# Side-chain changes at a nanobody interface with a Pseudomonas NIPSNAP family protein

The surface covered by this nanobody, on a NIPSNAP family protein from Pseudomonas, comprised one side of a helix, part of a β-sheet and loop residues near both ends of the chain. All structures and effects described here came from structure prediction, and binding was never measured.

Target sequence: MITCHVKYVIDPYQVAAFERYSRQWIGIVTRLGGYHHGYFLPAEGANNIAYCMFSFASLADYERYRQQSAQDAECVGLVEEATELKFIVSYERSFLRPVLE

Starting nanobody sequence: EVQLVESGGGLVQAGGSLRLSCAASGFISPDYNATWYRQAPGKEREWVAAISSNGRANYADSVKGRFTISRDNSKNTVYLQMNSLKPEDTAVYYCNVKEKRRPFSFDSYWGQGTQVTVSS

Here is the predicted structure of the unmutated complex.
Amino acid sequence: MITCHVKYVIDPYQVAAFERYSRQWIGIVTRLGGYHHGYFLPAEGANNIAYCMFSFASLADYERYRQQSAQDAECVGLVEEATELKFIVSYERSFLRPVLE
Amino acid sequence: EVQLVESGGGLVQAGGSLRLSCAASGFISPDYNATWYRQAPGKEREWVAAISSNGRANYADSVKGRFTISRDNSKNTVYLQMNSLKPEDTAVYYCNVKEKRRPFSFDSYWGQGTQVTVSS
Repeated sequence: MITCHVKYVIDPYQVAAFERYSRQWIGIVTRLGGYHHGYFLPAEGANNIAYCMFSFASLADYERYRQQSAQDAECVGLVEEATELKFIVSYERSFLRPVLE
Repeated sequence: EVQLVESGGGLVQAGGSLRLSCAASGFISPDYNATWYRQAPGKEREWVAAISSNGRANYADSVKGRFTISRDNSKNTVYLQMNSLKPEDTAVYYCNVKEKRRPFSFDSYWGQGTQVTVSS
């Protein structure tokens, strides 16, 4: 089990665009063999920080997902839109081993 | 122990319909995602349709408008309604269920598969 944590720095004036983007990625991760734990958008405090988490059975499964998403028309279109609108300023991915007992 | 059983496969004429079922034997929480895959002889397994725990469905381009995924949580069963079937849909269909039983992780279950054959 590998769990990916993503920290996003987003444009605080484009949170609605980021929310629409995030809803699509929940479905994409699911169909490409992962399990999405959800997105977490600004509520109180910092107005430009968002998080998500999702899991794959292994890093090999995550790599297959990355390769598949790079060729997937829906994924490519979402990334192009995010690049054009610039609602994601930067992000940081961490690949973590869950400890649950 | 959770086991998945696919059913509803068979032989059908092109343009026909089938409804696949994927039933869990054993307790699973409603917090699960389900995915249908298919594999034709000599080909890699490909994604067909997925349904999330909140009921949101997604489809491969090759089946959009023809196939409908649904779920009945009271029966722990996922369905794939397959309409306007084509010979290209001939494959073994597999159900996968991913259940969130613990935070930031999942358990994964696979069925044995059900054969769908579409004749011209």

Residues are numbered sequentially along each chain, not by an antibody scheme. Initially, the binder's Asn33 (CDR1) and Trp47 (framework) rested on the target's helical Thr30 and Arg31, respectively. CDR3 supplied most of the remaining contacts, reaching from the target's Tyr35 across the sheet to its Met1 and Leu100. Each variant carried a single change and was compared with the parent sequence, meaning the best design at that point.

## The CDR3 tip over the sheet

The first variant changed Phe104 to Tyr in the binder's CDR3. The phenylalanine ring lay against the target's His37 and Met53, while its backbone hydrogen-bonded to the target's Thr3 and Ser55. Predicted affinity decreased, and the variant could not be placed on the target with confidence. The added hydroxyl may have been hard to accommodate against the sheet, although no reliable contacts were available to confirm this.

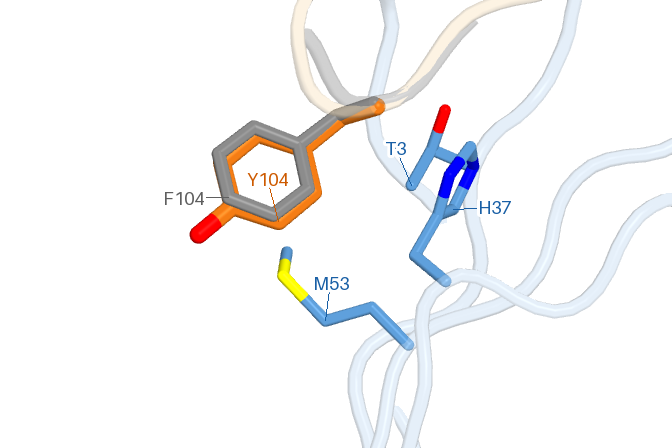
Phe104 to Tyr near the target's Thr3, His37 and Met53, with the old side chain gray, the new one orange and target residues blue. The close-ups each come from a single predicted structure, whose polar contacts are dashed; the text follows the consensus of the predictions, so the two can differ.

The neighboring binder residue, which touched the target's Met1, was changed from Ser105 to Asp. This variant was a poorer predicted binder, again with an uncertain binding mode. A carboxylate is costly to strip of water and plausibly suited these largely nonpolar surroundings badly.

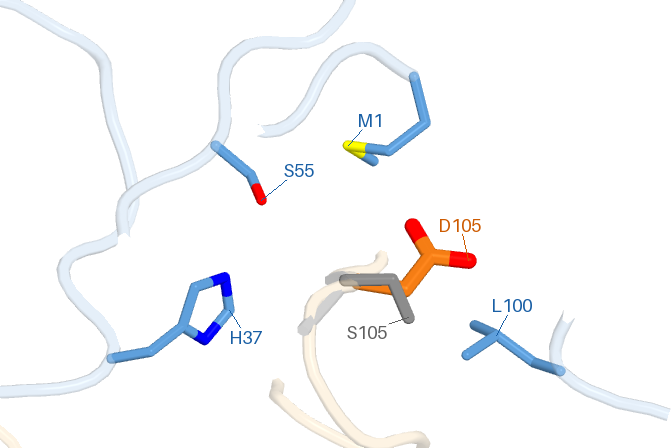
Ser105 to Asp, with the target's Met1, His37, Ser55 and Leu100.

## CDR2 beside the helix

In CDR2, Ser52 to Pro replaced a residue that had no consistent contact with the target. Predicted affinity increased, and the change was carried forward. The proline ring settled against the target's Ile26 and Thr30. Two hydrogen bonds also appeared, from the binder's Asn33 to the backbone of target Gly34 and from the binder's Ser53 to target Tyr35. Proline probably supplied a compact nonpolar surface for the helix while restraining the loop.

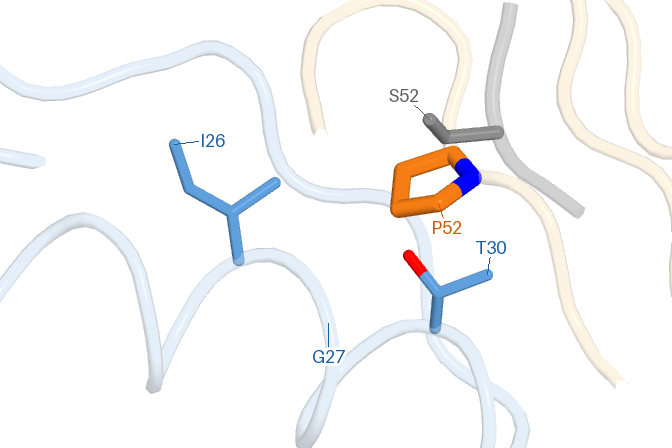
Ser52 to Pro, with the target's Ile26, Gly27 and Thr30.

Ser53 to Ile altered the CDR2 residue that now hydrogen-bonded to the target's Tyr35. The change was predicted to impair binding. Isoleucine touched the tyrosine but could not form the bond, and farther away the binder's Arg102 lost its contacts with target Leu100 and Glu101. The cost may therefore have involved CDR3 as well as the missing hydroxyl.

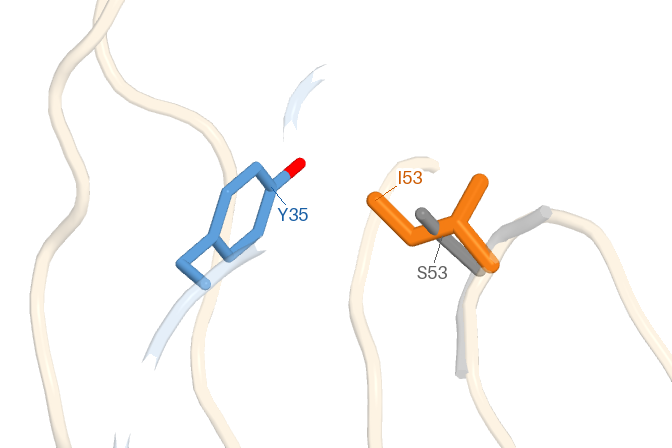
Ser53 to Ile beside the target's Tyr35.

Pro52 to Leu put a larger, more flexible side chain where the binder met the target's Ile26 and Thr30. Predicted affinity fell. Leucine kept only the Thr30 contact, the hydrogen bonds from binder Asn33 and Ser53 disappeared, and binder Ala50 parted from target Arg31. Proline's shape thus seemed to matter more than nonpolar character alone.

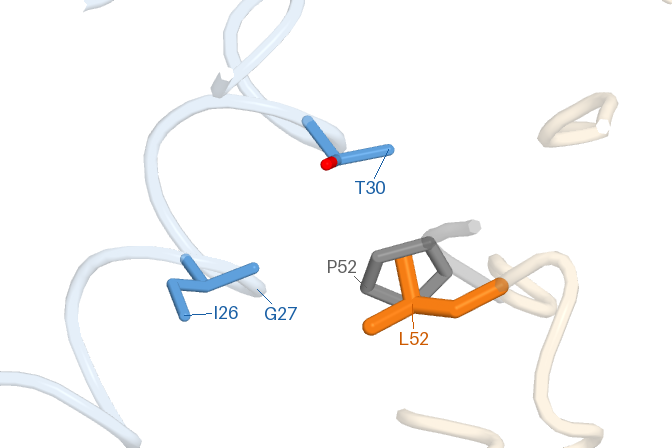
Pro52 to Leu, with the target's Ile26, Gly27 and Thr30.

The binder's Asn54, which only grazed the target's Ile26 and the stretch from His36 to Gly38, was changed to Leu. Predicted affinity was essentially unchanged, so the parent sequence was retained. Leucine remained just as peripheral, apparently burying too little surface to matter.

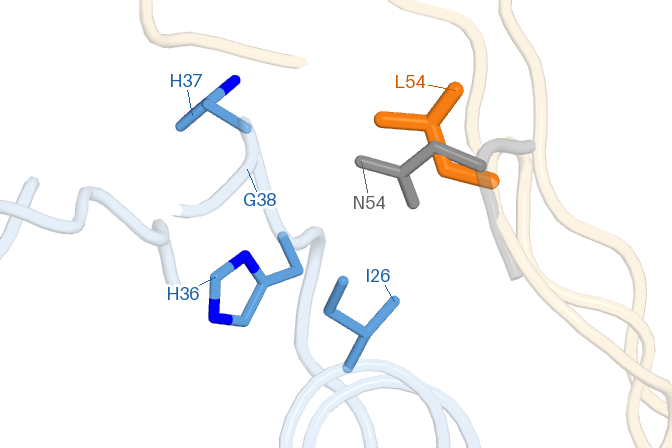
Asn54 to Leu, with the target's Ile26, His36, His37 and Gly38.

## CDR3 at the target's chain ends

Ser105 to Tyr placed an aromatic ring at the CDR3 position that touched the target's Met1. The variant was a better predicted binder and became the parent sequence. Tyrosine contacted the target's Met1, Pro98 and Leu100 and hydrogen-bonded to the Pro98 backbone. The binder's Pro103 and Phe104 also gained contacts with target Leu100 and Pro98, respectively. Bridging the two chain ends evidently outweighed several losses: binder Arg102 gave up its hydrogen bond to target Leu100 and its contact with Glu101, and binder Phe104 its backbone bond to target Thr3.

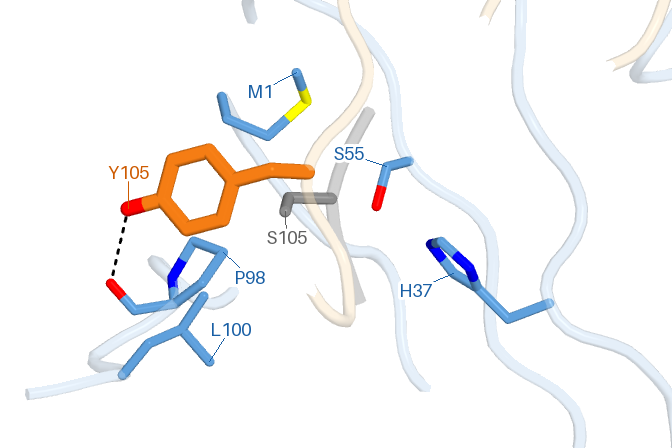
Ser105 to Tyr, with the target's Met1, His37, Ser55, Pro98 and Leu100.

## The helix face

Asn58 to Tyr enlarged a CDR2 residue that rested on the target's Gly27. This was predicted to improve binding and was kept. Tyrosine retained that contact, extended along the target's Arg23 and hydrogen-bonded to its backbone. Glycine leaves an open patch on a helix, which a flat ring may cover well. Contact with target Arg31 passed from binder Ala50 to binder Thr35, and the bond from binder Ser53 to target Tyr35 was lost, suggesting that it was dispensable.

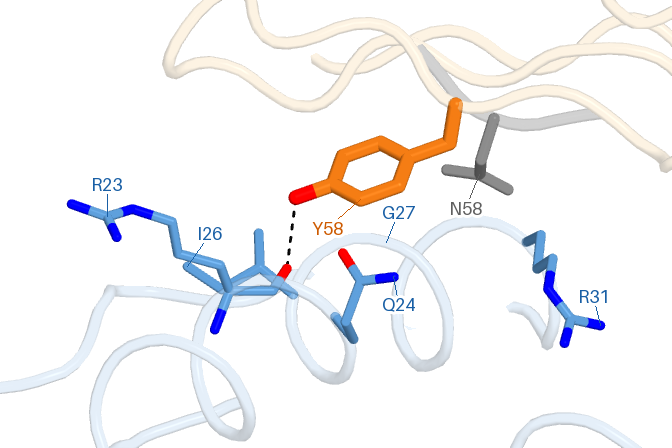
Asn58 to Tyr, with the target's Arg23, Gln24, Ile26, Gly27 and Arg31.

## The loop after the helix and nearby binder residues

At the base of CDR3, Lys98 to Arg preserved the positive charge of a residue lying against the target's Gly33. Predicted affinity stayed about level, and lysine was retained. Arginine kept the contact and added hydrogen bonds to the backbone of target Thr30 and Gly34. Either cation may suit the carbonyl oxygens exposed at the end of a helix, but the extra bonds brought no evident advantage.

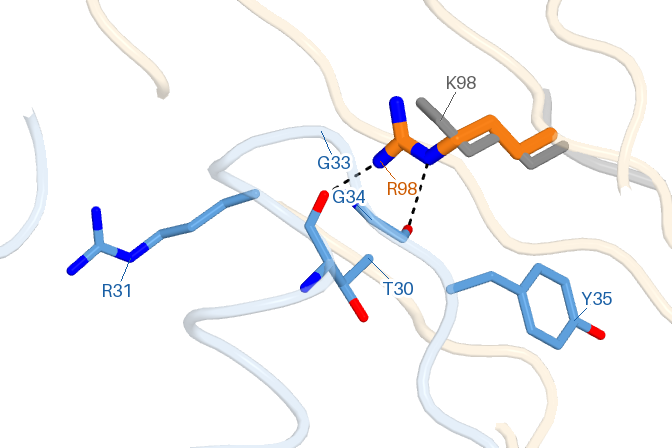
Lys98 to Arg, with the target's Thr30, Arg31, Gly33, Gly34 and Tyr35.

Asp31 to Ala shortened a CDR1 residue that had initially hydrogen-bonded to the target's Tyr35 but by now only brushed it. Predicted affinity decreased. Alanine formed a hydrogen bond to that tyrosine through its own backbone, so the contacts did not explain the decline.

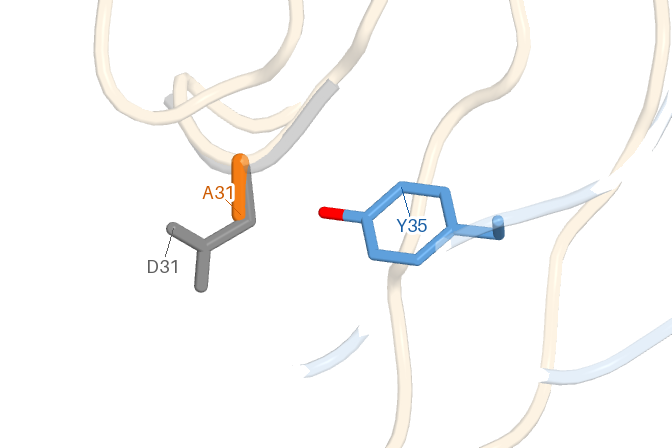
Asp31 to Ala beside the target's Tyr35.

The binder's Arg101, a CDR3 residue without persistent target contacts, was changed to Lys. Predicted binding was much the same, and the change was not adopted. Lysine also stayed clear of the target, as might be expected of a conservative exchange outside the interface.

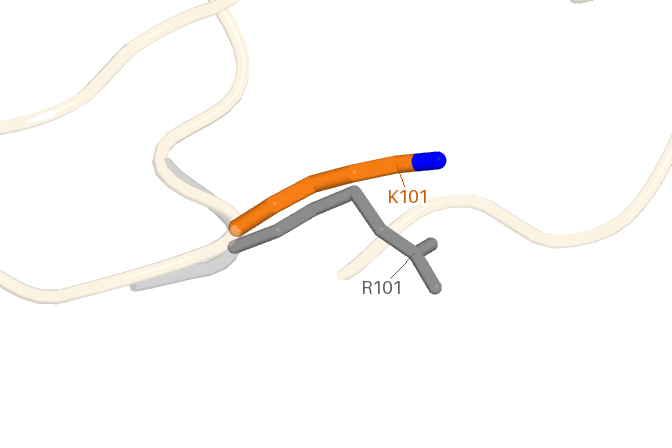
Arg101 to Lys, with no target residue near enough to be drawn.

Glu99 to Asp removed one methylene from another CDR3 residue that did not engage the target. Predicted affinity fell sharply. Aspartate made no lasting contact either, but the binder shifted on the target and its Asn33 lost the hydrogen bond to target Gly34. Glutamate may have supported the loop's conformation through an internal interaction that the shorter side chain could not reach.

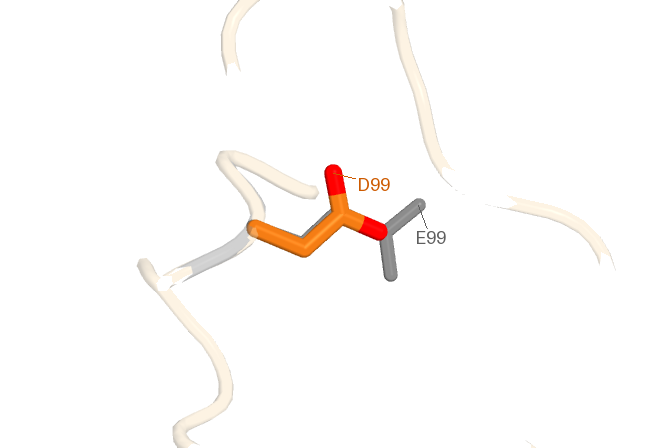
Glu99 to Asp, with no target residue within drawing range.

## Nonpolar patches on the helix and chain ends

Pro52 to Gln introduced a polar side chain where the binder's ring lay against target Ile26 and Thr30. The result was a far poorer predicted binder. Glutamine hydrogen-bonded to Thr30 but did not reproduce the nonpolar contacts. The binder's Asn33 lost its hold on target Gly34 and Tyr35, and its Thr35 separated from target Arg31. As with leucine, replacing the compact ring appeared to unsettle the adjacent CDR1.

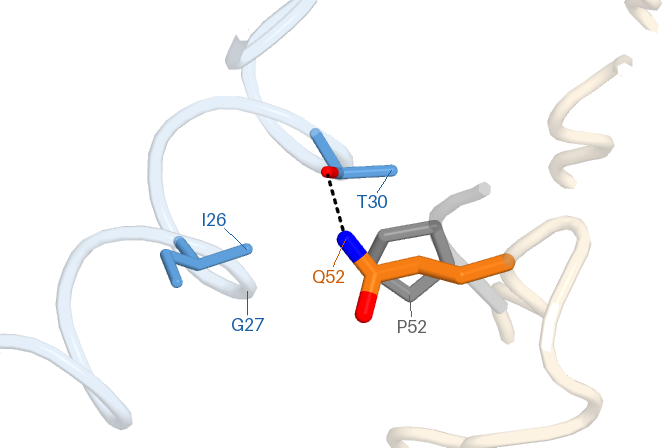
Pro52 to Gln, with the target's Ile26, Gly27 and Thr30.

Tyr105 to Leu exchanged the binder residue that spanned target Met1, Pro98 and Leu100 and bonded to the Pro98 backbone. The change was predicted to impair binding. Leucine touched the same residues without the hydrogen bond, and binder Pro103 left target Leu100. Binder Arg102 regained its bond to Leu100 and a salt bridge with target Glu101, which did not compensate. Tyrosine's advantage probably came from its broad ring, its hydroxyl or both.

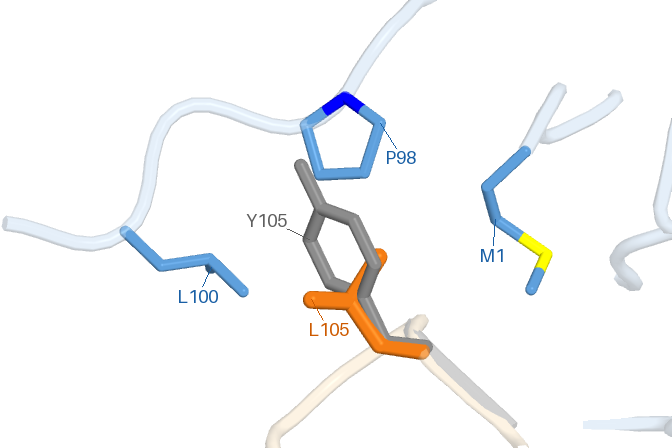
Tyr105 to Leu, with the target's Met1, Pro98 and Leu100.

## Basic binder residues at either end of the helix

Lys98 to Leu removed the binder's charge next to the target's Gly33. Predicted affinity decreased greatly, and no dependable binding mode emerged. A branched hydrocarbon would offer nothing to the backbone carbonyls there, which may account for the loss.

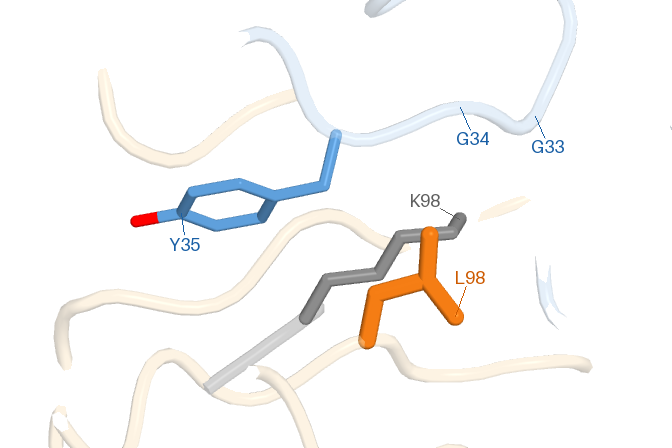
Lys98 to Leu, with the target's Gly33, Gly34 and Tyr35.

In CDR2, Arg56 to Trp replaced a side chain that touched the target's Arg23, bringing two positive charges close together. Predicted affinity hardly moved, and arginine was retained. Tryptophan also lay against Arg23, so relieving the apparent repulsion seemed to be worth little.

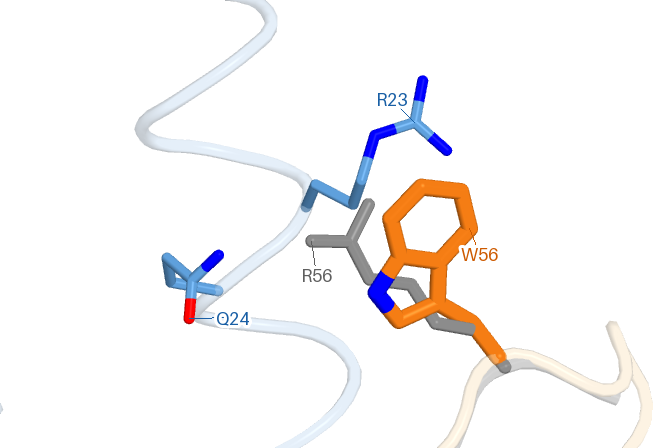
Arg56 to Trp, with the target's Arg23 and Gln24.

Lys98 to Phe brought an aromatic ring to the binder position adjoining target Gly33. The variant was a much poorer predicted binder, and its placement was unreliable. Together with the leucine and arginine results, this suggested a need for a long, positively charged side chain, though charge and shape were not tested separately.

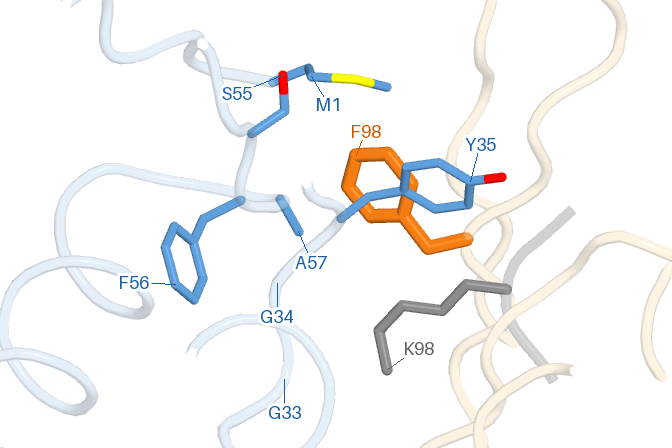
Lys98 to Phe, with target residues including Met1, Gly33, Gly34, Tyr35 and Phe56.

Arg56 to Tyr placed a neutral phenol at the binder position that met the target's Arg23. Predicted binding was comparable to that of the parent sequence, which was retained. Tyrosine made no sustained target contact, implying that this position contributed little.

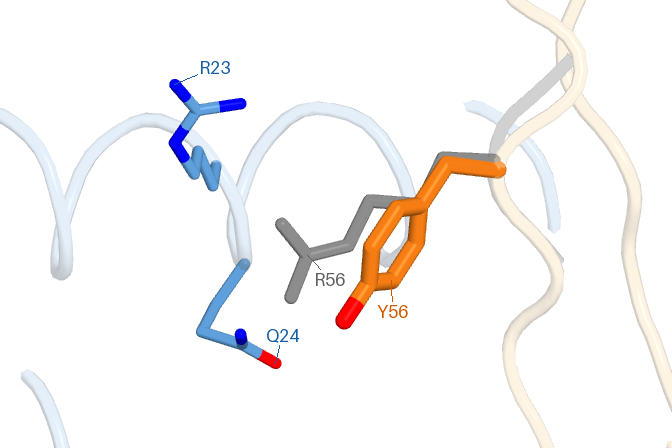
Arg56 to Tyr, with the target's Arg23 and Gln24.

## The resulting complex

The best design combined Ser52 to Pro, Asn58 to Tyr and Ser105 to Tyr. It was a far better predicted binder than the starting nanobody, although its interface was modelled with only moderate confidence.

Final nanobody sequence: EVQLVESGGGLVQAGGSLRLSCAASGFISPDYNATWYRQAPGKEREWVAAIPSNGRAYYADSVKGRFTISRDNSKNTVYLQMNSLKPEDTAVYYCNVKEKRRPFYFDSYWGQGTQVTVSS

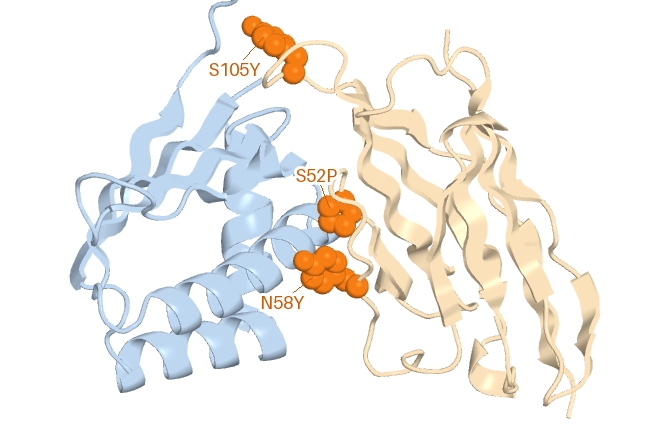
The whole final complex, with the target pale blue, the binder pale orange and side chains that differ from the start shown as orange spheres.

## What the target favors in a binder

On the helix, the predictions favored a compact proline at binder position 52, against target Ile26 and Thr30, and a tyrosine at 58, covering target Gly27 and bonding to the Arg23 backbone. Beside target Gly33, they favored lysine or arginine at binder position 98. Over the sheet and chain ends, they favored phenylalanine at binder position 104 and tyrosine at 105, the latter joining nonpolar contact to a backbone hydrogen bond. The binder's Asn33, Trp47 and Phe106 also held contacts from start to finish, but were never varied.

Binder positions 54, 56 and 101 tolerated the changes tried. The predictions argued against leucine or phenylalanine at 98, leucine or glutamine at 52, tyrosine at 104, aspartate or leucine at 105, and isoleucine at 53. They also favored keeping the binder's Asp31 and especially Glu99, even though these made little or no direct contact with the target.